Mutating a minibinder against a DEAD/DEAH box helicase

The target is a DEAD/DEAH box helicase family protein from Enterobacteriaceae.

Target sequence: MNQGLFHDNYQTPDYIQANLKDILRPYQHSALRYLHYTQRKRDDALLHYRHLLFHMATGAGKTMVMAGTILYLFKEFGYQNFIFFVHTDAIIQKTRENLLNPQSPKYLFSHELEIDGEKITIAPVDIFPSVPERNTIYLKLDYP

Starting binder sequence: GLDDEDYVKIFDNDEELFKKLEKLSKEPDMDTFIAEIYRKGGKTFAIFYDINNPEQLEERRKIVKNLLV

Structure prediction before any mutation:
């Protein structure tokens, strides 16, 4: 009997928390729940952008929500390509360290990324010829 | 439980998005980011903008969309 298949009682799945260095706080869980609600009726047939605005108090940990969103979109929808635009060189350097350098004290992910028993990699992609790399990070998630 | 459903909102059009960004830019204790989903050529992209100035945001969105076309 498939009684739970039509209930929308989404809780942050274990694979998200397991792949993040720090423990998600309650409003970070709420943001991920709302992310899920926005994506369950997505229309993939069009070249259409969906616009999600995340807003929260300063210090609420928006980069943790970004990291959780990356893991969610990769696992649930197969998204492999993630692009970041930030407004200053100082912020881009910090953001790059937090997303791509496992040796950083503020690295966002667990040192060993794994979903369903399979390791995953996060790697930078250099190719963005019409956008200056200084303000842009392009990274790709993949199974090796 | 905590607050709260107000931390993540979908916008169907840019006018409402830009109105919200303008309001939030006046709040010194609020952070924002925008996530846009784009699918092209069998690849799917999630594009994050840590930009709350509407003119800069629209300039960057045009650059990315032209690159992905």
């Amino acid at each position: 009997m498939n009684q739970g298949l039509f209930h929308d009682n989404y809780q942050t799945p274990d694979y998200i928390q397991a792949n993040l260095k720090d423990i998600l706080r309650p409003y970070q869980h709420s943001a991920l729940r709302y992310l899920h609600y926005t994506q369950r009726k997505r229309d993939d047939a069009l070249l259409h952008y969906r616009h999600l605005l995340f807003h929260m108090a300063t210090g609420a940990g928006k980069t943790m929500v970004m990291a959780g969103t990356i893991l969610y979109l990769f696992k649930e929808f197969g998204y492999q390509n993630f692009i970041f635009f930030v407004h200053t060189d100082a912020i881009i350097q910090k953001t790059r360290e937090n997303l791509l350098n496992p040796q950083s004290p503020k690295y966002l992910f667990s040192h060993e990324l794994e979903i369903d028993g399979e390791k995953i990699t996060i790697a930078p992609v250099d190719i963005f010829p019409s956008v200056p790399e200084r303000n842009t990070i392009y990274l790709k998630l993949d199974y090796p | 439980g905590l607050d709260d459903e107000d931390y993540v909102k979908i916008f169907d059009n840019d006018e409402e998005l830009f109105k919200k960004l303008e309001k939030l830019s006046k709040e010194p204790d609020m952070d924002t980011f925008i996530a846009e989903i784009y699918r092209k050529g069998g690849k799917t992209f999630a594009i994050f903008y840590d930009i709350n100035n509407p003119e800069q945001l629209e300039e960057r969105r045009k650059i990315v969309k032209n690159l992905l076309v």

All structures here are computed, so every effect on binding is a prediction rather than a measurement.

Trial 1. With the starting binder as the parent sequence, meaning the best design so far, what does T44F/Y49M do?

Result: The pair is predicted to be severely damaging. In the binder's third strand, T44 originally rests against target Y79, and binder Y49 against target F85. The variant cannot be placed reliably on the target, so its contacts are unknown and neither mutation can be singled out.

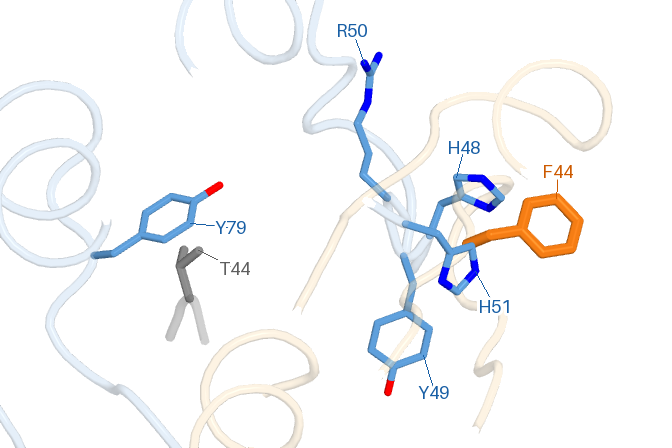
T44F overlaid on the parent's pose near target Y49, R50 and Y79, with the old side chain gray, the new one orange and target residues blue. In every panel, a dashed line is a polar contact in that particular model; the text counts only contacts that most of the models share.

Trial 2. How does F33M, in the binder's second strand, affect binding?

Result: It is predicted to be tolerated, with no gain, so the parent sequence stays. Methionine keeps the backbone hydrogen bond to target F54 and the packing against F54, K62 and M66, though it loses V65. A flexible hydrophobic chain apparently substitutes for most of the ring.

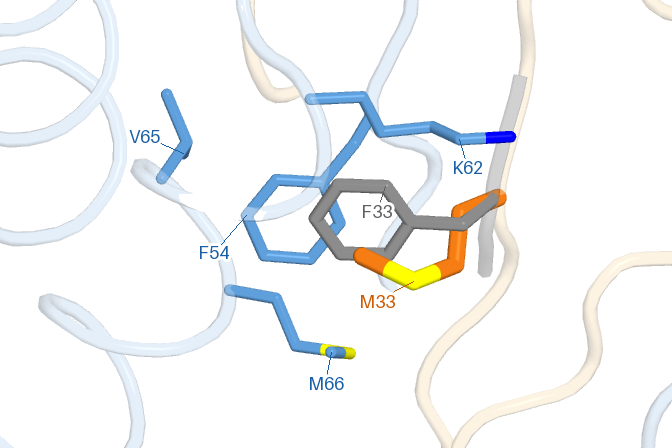
F33M among target F54, K62, V65 and M66.

Trial 3. What about F33Y at the same position?

Result: Tyrosine is predicted to diminish binding sharply. Phenylalanine lies against target F54, K62, V65 and M66, whereas the variant has no dependable bound arrangement. The only addition is a hydroxyl, which suggests that this largely nonpolar site lacks either the room or a hydrogen-bond partner for it.

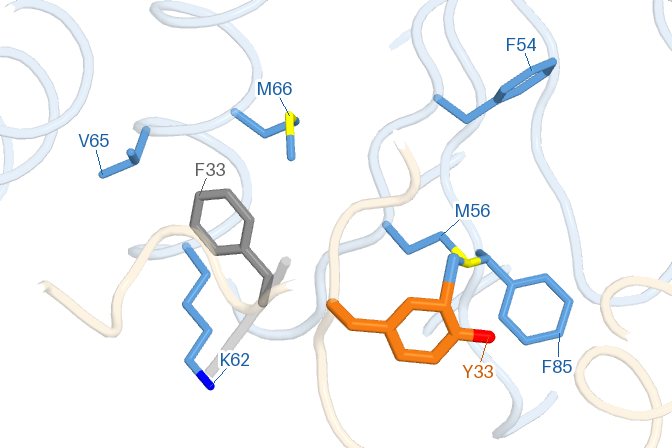
F33Y with target F54, M56, K62, V65, M66 and F85.

Trial 4. What follows from placing two rings on the binder with T32H/T44Y?

Result: This is predicted to be very harmful. In the parent sequence, loop residue T32 touches target L53 and H55, and binder T44 touches target Y79. No convincing complex emerges for the variant. An aromatic residue at 44 has now failed twice, perhaps through crowding, but each time alongside another mutation.

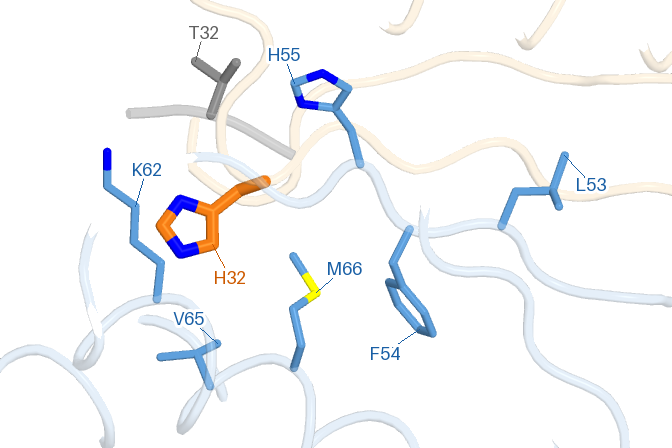
T32H near target L53, F54, H55 and K62.

Trial 5. Does I51Y, in the loop after the binder's third strand, change anything?

Result: The mutation is predicted to be harmless but no better, and it is not kept. Isoleucine only grazes target F85, and tyrosine finds no lasting partner. Small shifts elsewhere, including new contacts with target H48, bring no net benefit.

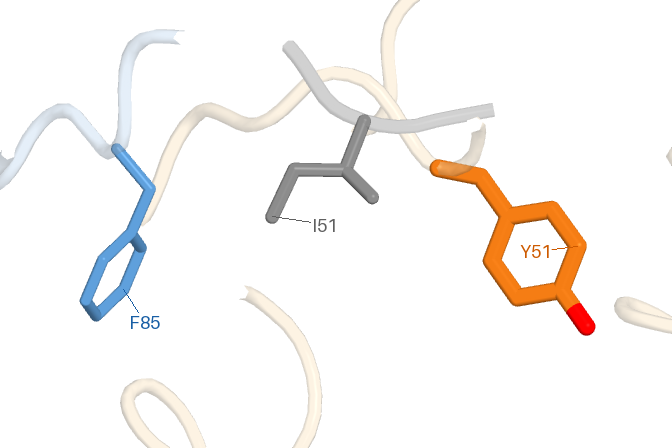
I51Y beside target F85.

Trial 6. How does the binder fare with F45I in its third strand?

Result: F45I is predicted to be damaging. Isoleucine meets target N81 and I83 just as phenylalanine does, while binder L17 loses touch with target L53. A broad ring may cover this surface better than a branched chain, but the contacts do not clearly explain the loss.

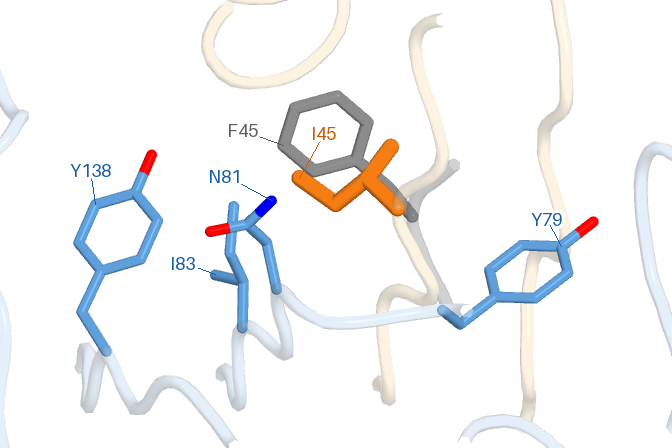
F45I with target Y79, N81, I83 and Y138.

Trial 7. What happens when I51E puts a charge in the loop after the third strand?

Result: Glutamate is predicted to boost binding, and I51E enters the parent sequence. Where isoleucine only skims target F85, E51 lies against target H87. Binder Q56 also gains packing with target F85 and a hydrogen bond to the backbone of target V86, although binder Y49 lets go of F85. Since tyrosine makes no difference here, the benefit may come from an acidic group suiting the neighboring histidine, or from the loop settling differently.

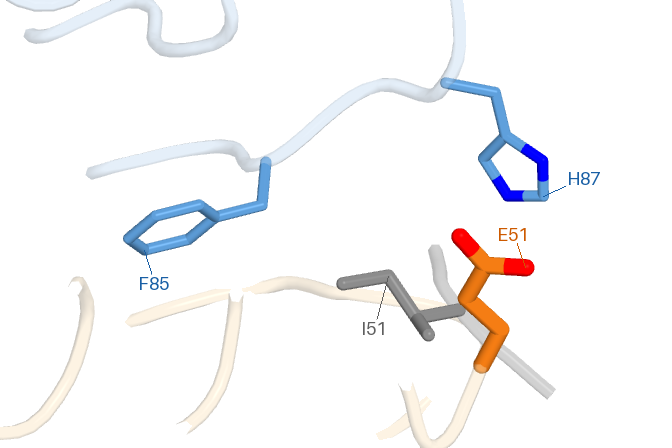
I51E beside target F85 and H87.

Trial 8. What is the effect of I37W/N66V?

Result: The combination is predicted to be harmful. In the second strand, W37 retains isoleucine's backbone bond to target R50 and its contacts with L52, L73 and Y79, and adds packing with L35 and R50. In the second helix, V66 gives up asparagine's contact with target F128. The bulky indole or the lost helix contact could be responsible, and touching more residues evidently does not ensure a better fit.

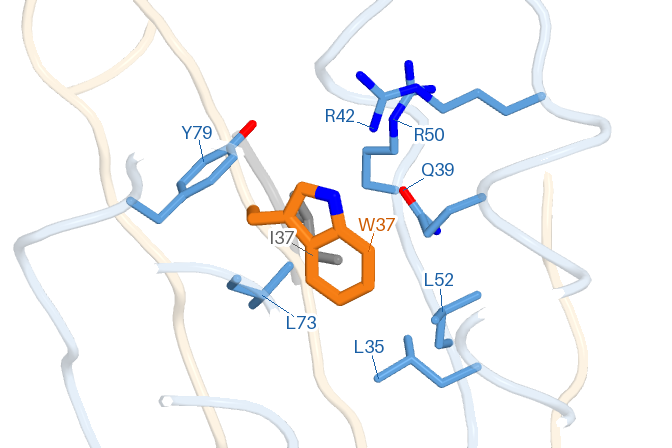
I37W among target L35, R50, L52, L73 and Y79.

Trial 9. How does the interface respond to A46Q in the binder's third strand?

Result: This single mutation is predicted to be highly damaging. Glutamine preserves alanine's backbone bonds to target N81 and I83 and its contact with F82, and extends to L73. The likely cost is forcing a larger, polar amide between hydrophobic residues where a methyl group suffices.

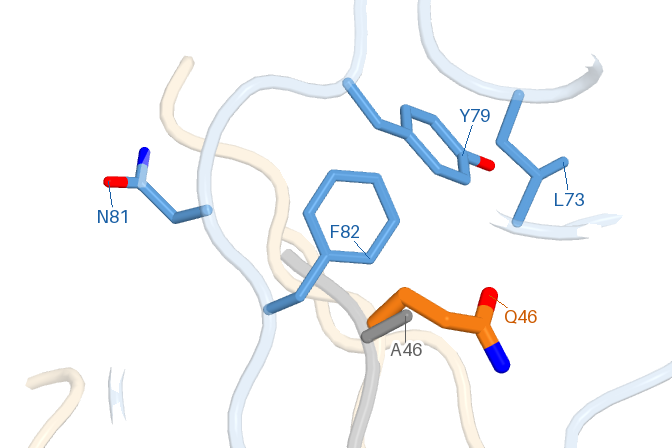
A46Q with target L73, Y79, N81 and F82.

Trial 10. What does D6N/F33A do to the parent sequence?

Result: It is predicted to diminish binding greatly. Beforehand, the backbone of binder loop residue D6 bonds to target H55, and binder F33 nestles among target F54, M56, K62, V65 and M66. Afterward, the binder has no reliable placement. Emptying that hydrophobic site is a plausible cause, given that the longer methionine is tolerated, but D6N may contribute.

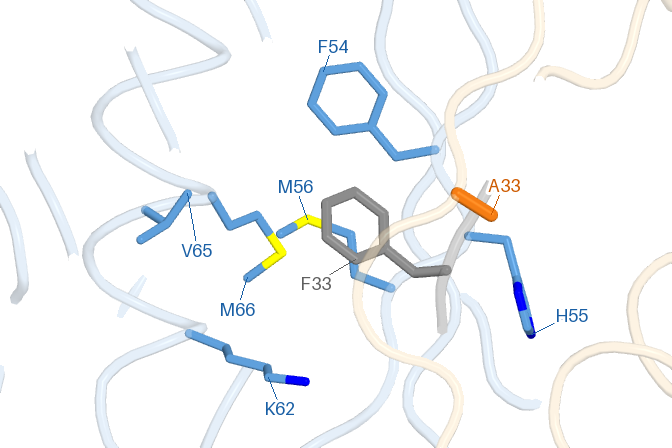
F33A among target F54, M56, K62, V65 and M66.

Trial 11. How does K9M/F48Y, in the first and third strands, turn out?

Result: The pair is predicted to be damaging. M9 keeps lysine's backbone bond to target L53 and adds packing with L53 and H55. Binder F48 sits against target T69, I70, F82 and F84; as tyrosine it hydrogen bonds to T69 and touches M66, but leaves F82. The new bond may not repay the cost of burying a hydroxyl, though the two mutations are not tested apart.

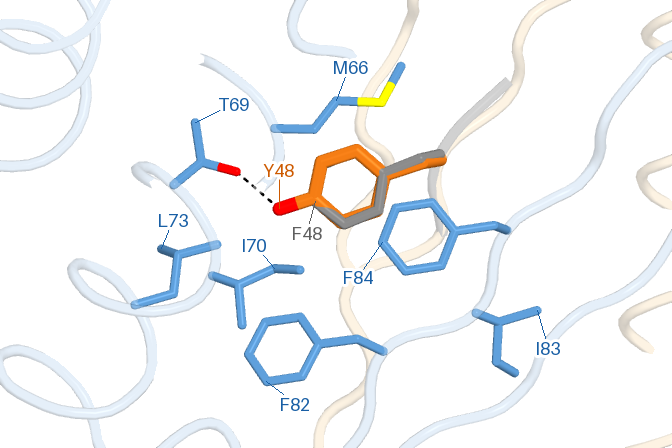
F48Y with target M66, T69, I70, F82 and F84.

Trial 12. What comes of the conservative pair D14E/Y38F?

Result: It is predicted to be advantageous, and both mutations join the parent sequence. In the first helix, D14 hydrogen bonds to target H51, whereas E14 leans against it. In the second strand, Y38 hardly reaches target Y79, while F38 settles against target Y49, as does binder E36. Better aromatic packing is a reasonable explanation, but the longer acid may share the credit.

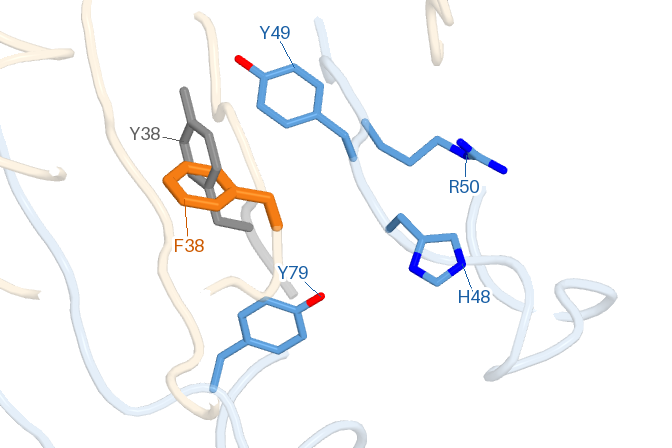
Y38F near target H48, Y49, R50 and Y79.

Trial 13. What if F11S/F48N exchanges two binder rings for polar side chains?

Result: The exchange is predicted to be severely harmful. Loop residue F11 makes a backbone bond to target H51 and touches L53, and serine holds neither contact. Binder N48 keeps its strand pairing and still meets target M66 and F84, but loses T69, I70 and F82. Lost hydrophobic burial at either position, or both, probably accounts for the drop.

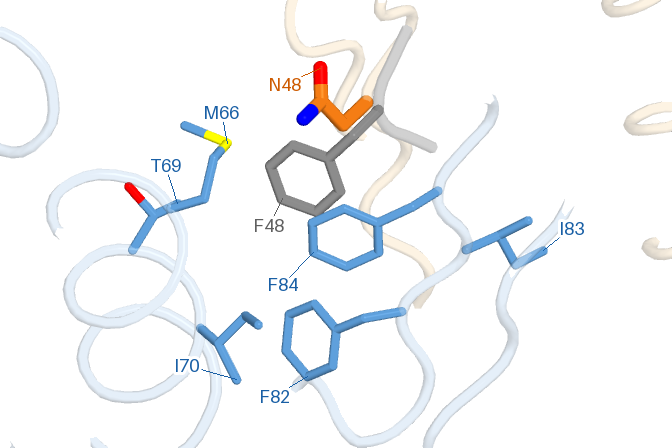
F48N with target M66, T69, I70, F82 and F84.

Trial 14. How do the loop mutations Y7L/T32P affect the binder?

Result: Together they are predicted to be helpful, and both are carried forward. L7 reproduces tyrosine's contacts with target Y27, S30, A31 and Y34 and its backbone bond to H55. P32 only brushes the target, where threonine rests on L53 and H55. Nearby, however, binder D31 gains a salt bridge with target K62, and the backbone of binder P28 bonds to target T58. Proline may stiffen the loop in a useful shape, although its effect cannot be separated from leucine's.

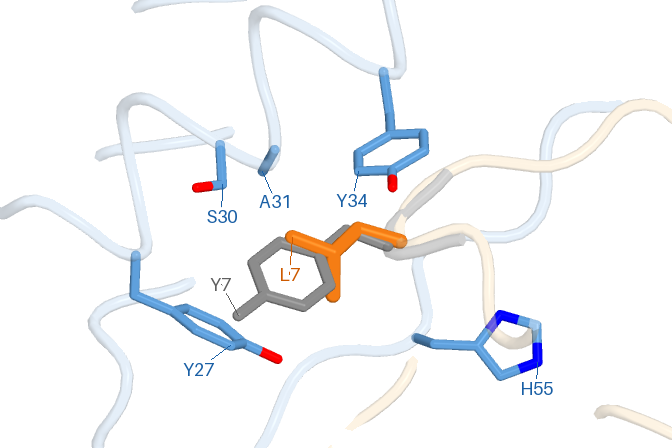
Y7L beside target Y27, S30, A31, Y34 and H55.

Trial 15. Does A35V/R60Q alter binding?

Result: This pair is predicted to be tolerated, without improving on the parent sequence, and is set aside. In the second strand, V35 keeps alanine's backbone bond to target L52 and adds packing with L52 and F54. In the second helix, Q60 touches target F85 as arginine does. Both may be neutral, or their effects may cancel.

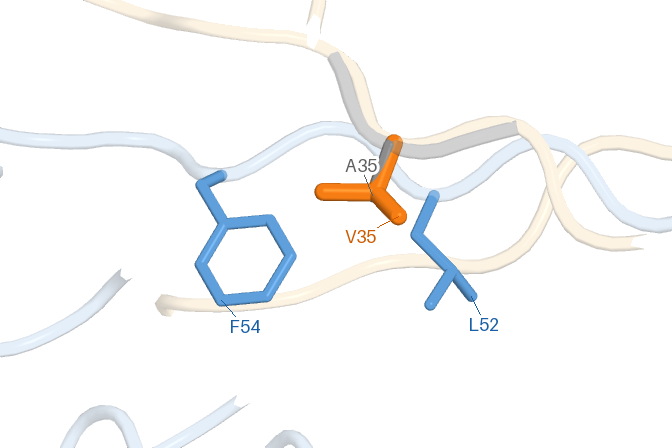
A35V next to target L52 and F54.

Trial 16. What should be expected from L2G/N66D?

Result: The mutations are predicted to be harmless, with little change either way, and are not adopted. Binder position 2, in a loop, has no persistent target contact as leucine or glycine. In the second helix, D66 gains a hydrogen bond to target S130, where N66 has no steady partner in this parent. That bond may add little because water competes for it.

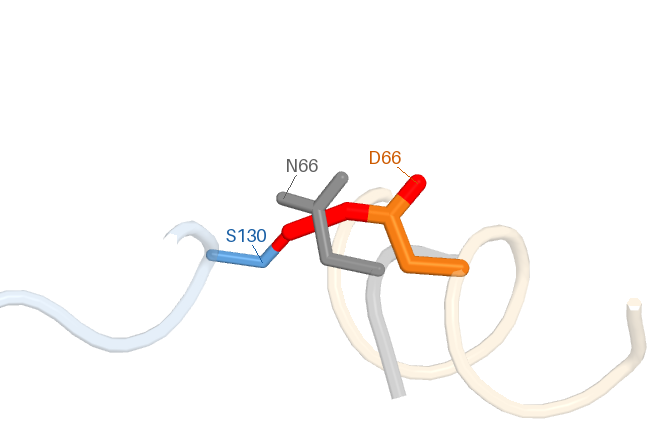
N66D near target S130, with the old binder overlaid on the new pose.

Trial 17. What is the outcome of L17T/T44G?

Result: The pair is predicted to be strongly damaging, and no trustworthy complex is obtained. In the parent sequence, first-helix residue L17 touches target H51, while binder T44 lies against target Y79 and hydrogen bonds to G78, Q80 and N81. Glycine would remove threonine's hydroxyl and could loosen the strand, while L17T could weaken the helix's packing. Either might explain the loss.

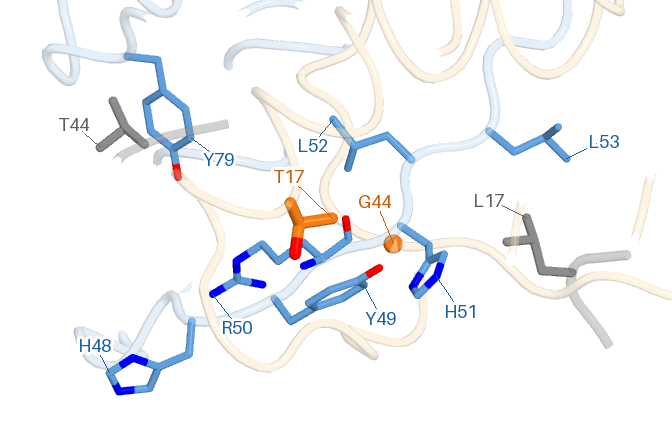
L17T/T44G overlaid on the parent's pose, with target H51, L53 and Y79.

The best design overall comes from trial 14 and carries Y7L/D14E/T32P/Y38F/I51E. It is predicted to bind far better than the starting binder, and its interface is modeled with confidence.

Final binder sequence: GLDDEDLVKIFDNEEELFKKLEKLSKEPDMDPFIAEIFRKGGKTFAIFYDENNPEQLEERRKIVKNLLV

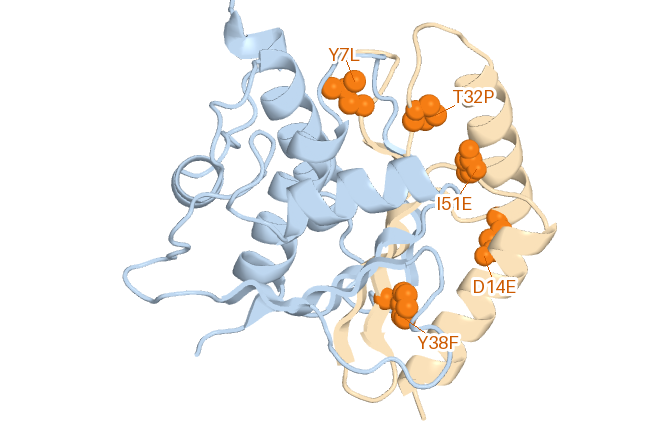
The final complex, with the target pale blue, the binder pale orange and side chains that differ from the start as orange spheres.

The predictions favor a binder that pairs its backbone with two target strands. Binder residues 7 to 11 and 31 to 37 run along target R50 to M56, while binder residues 44 to 48 follow target N81 to F85. Hydrophobic side chains fill in around this framework, with binder L7, V8 and I10 covering the target helix around Y34 and T38.

Within the binder, the models prefer phenylalanine or methionine at 33, phenylalanine at 45 and 48, and a small alanine at 46. Threonine at 44, isoleucine at 37 and phenylalanine at 11 also look worth keeping, though the evidence for them, as for 48, comes from paired mutations. Around this core, the favored design places binder E51 near target H87, pairs binder D31 with target K62 in a loop containing P32, and sets binder E14 and F38 against target H51 and Y49, respectively.

The predictions argue against polar groups at binder positions 33, 46 and 48, against shrinking the large hydrophobic anchors to small residues, and, more tentatively, against a ring or glycine at 44. Extra contacts alone are no reason to expect tighter binding.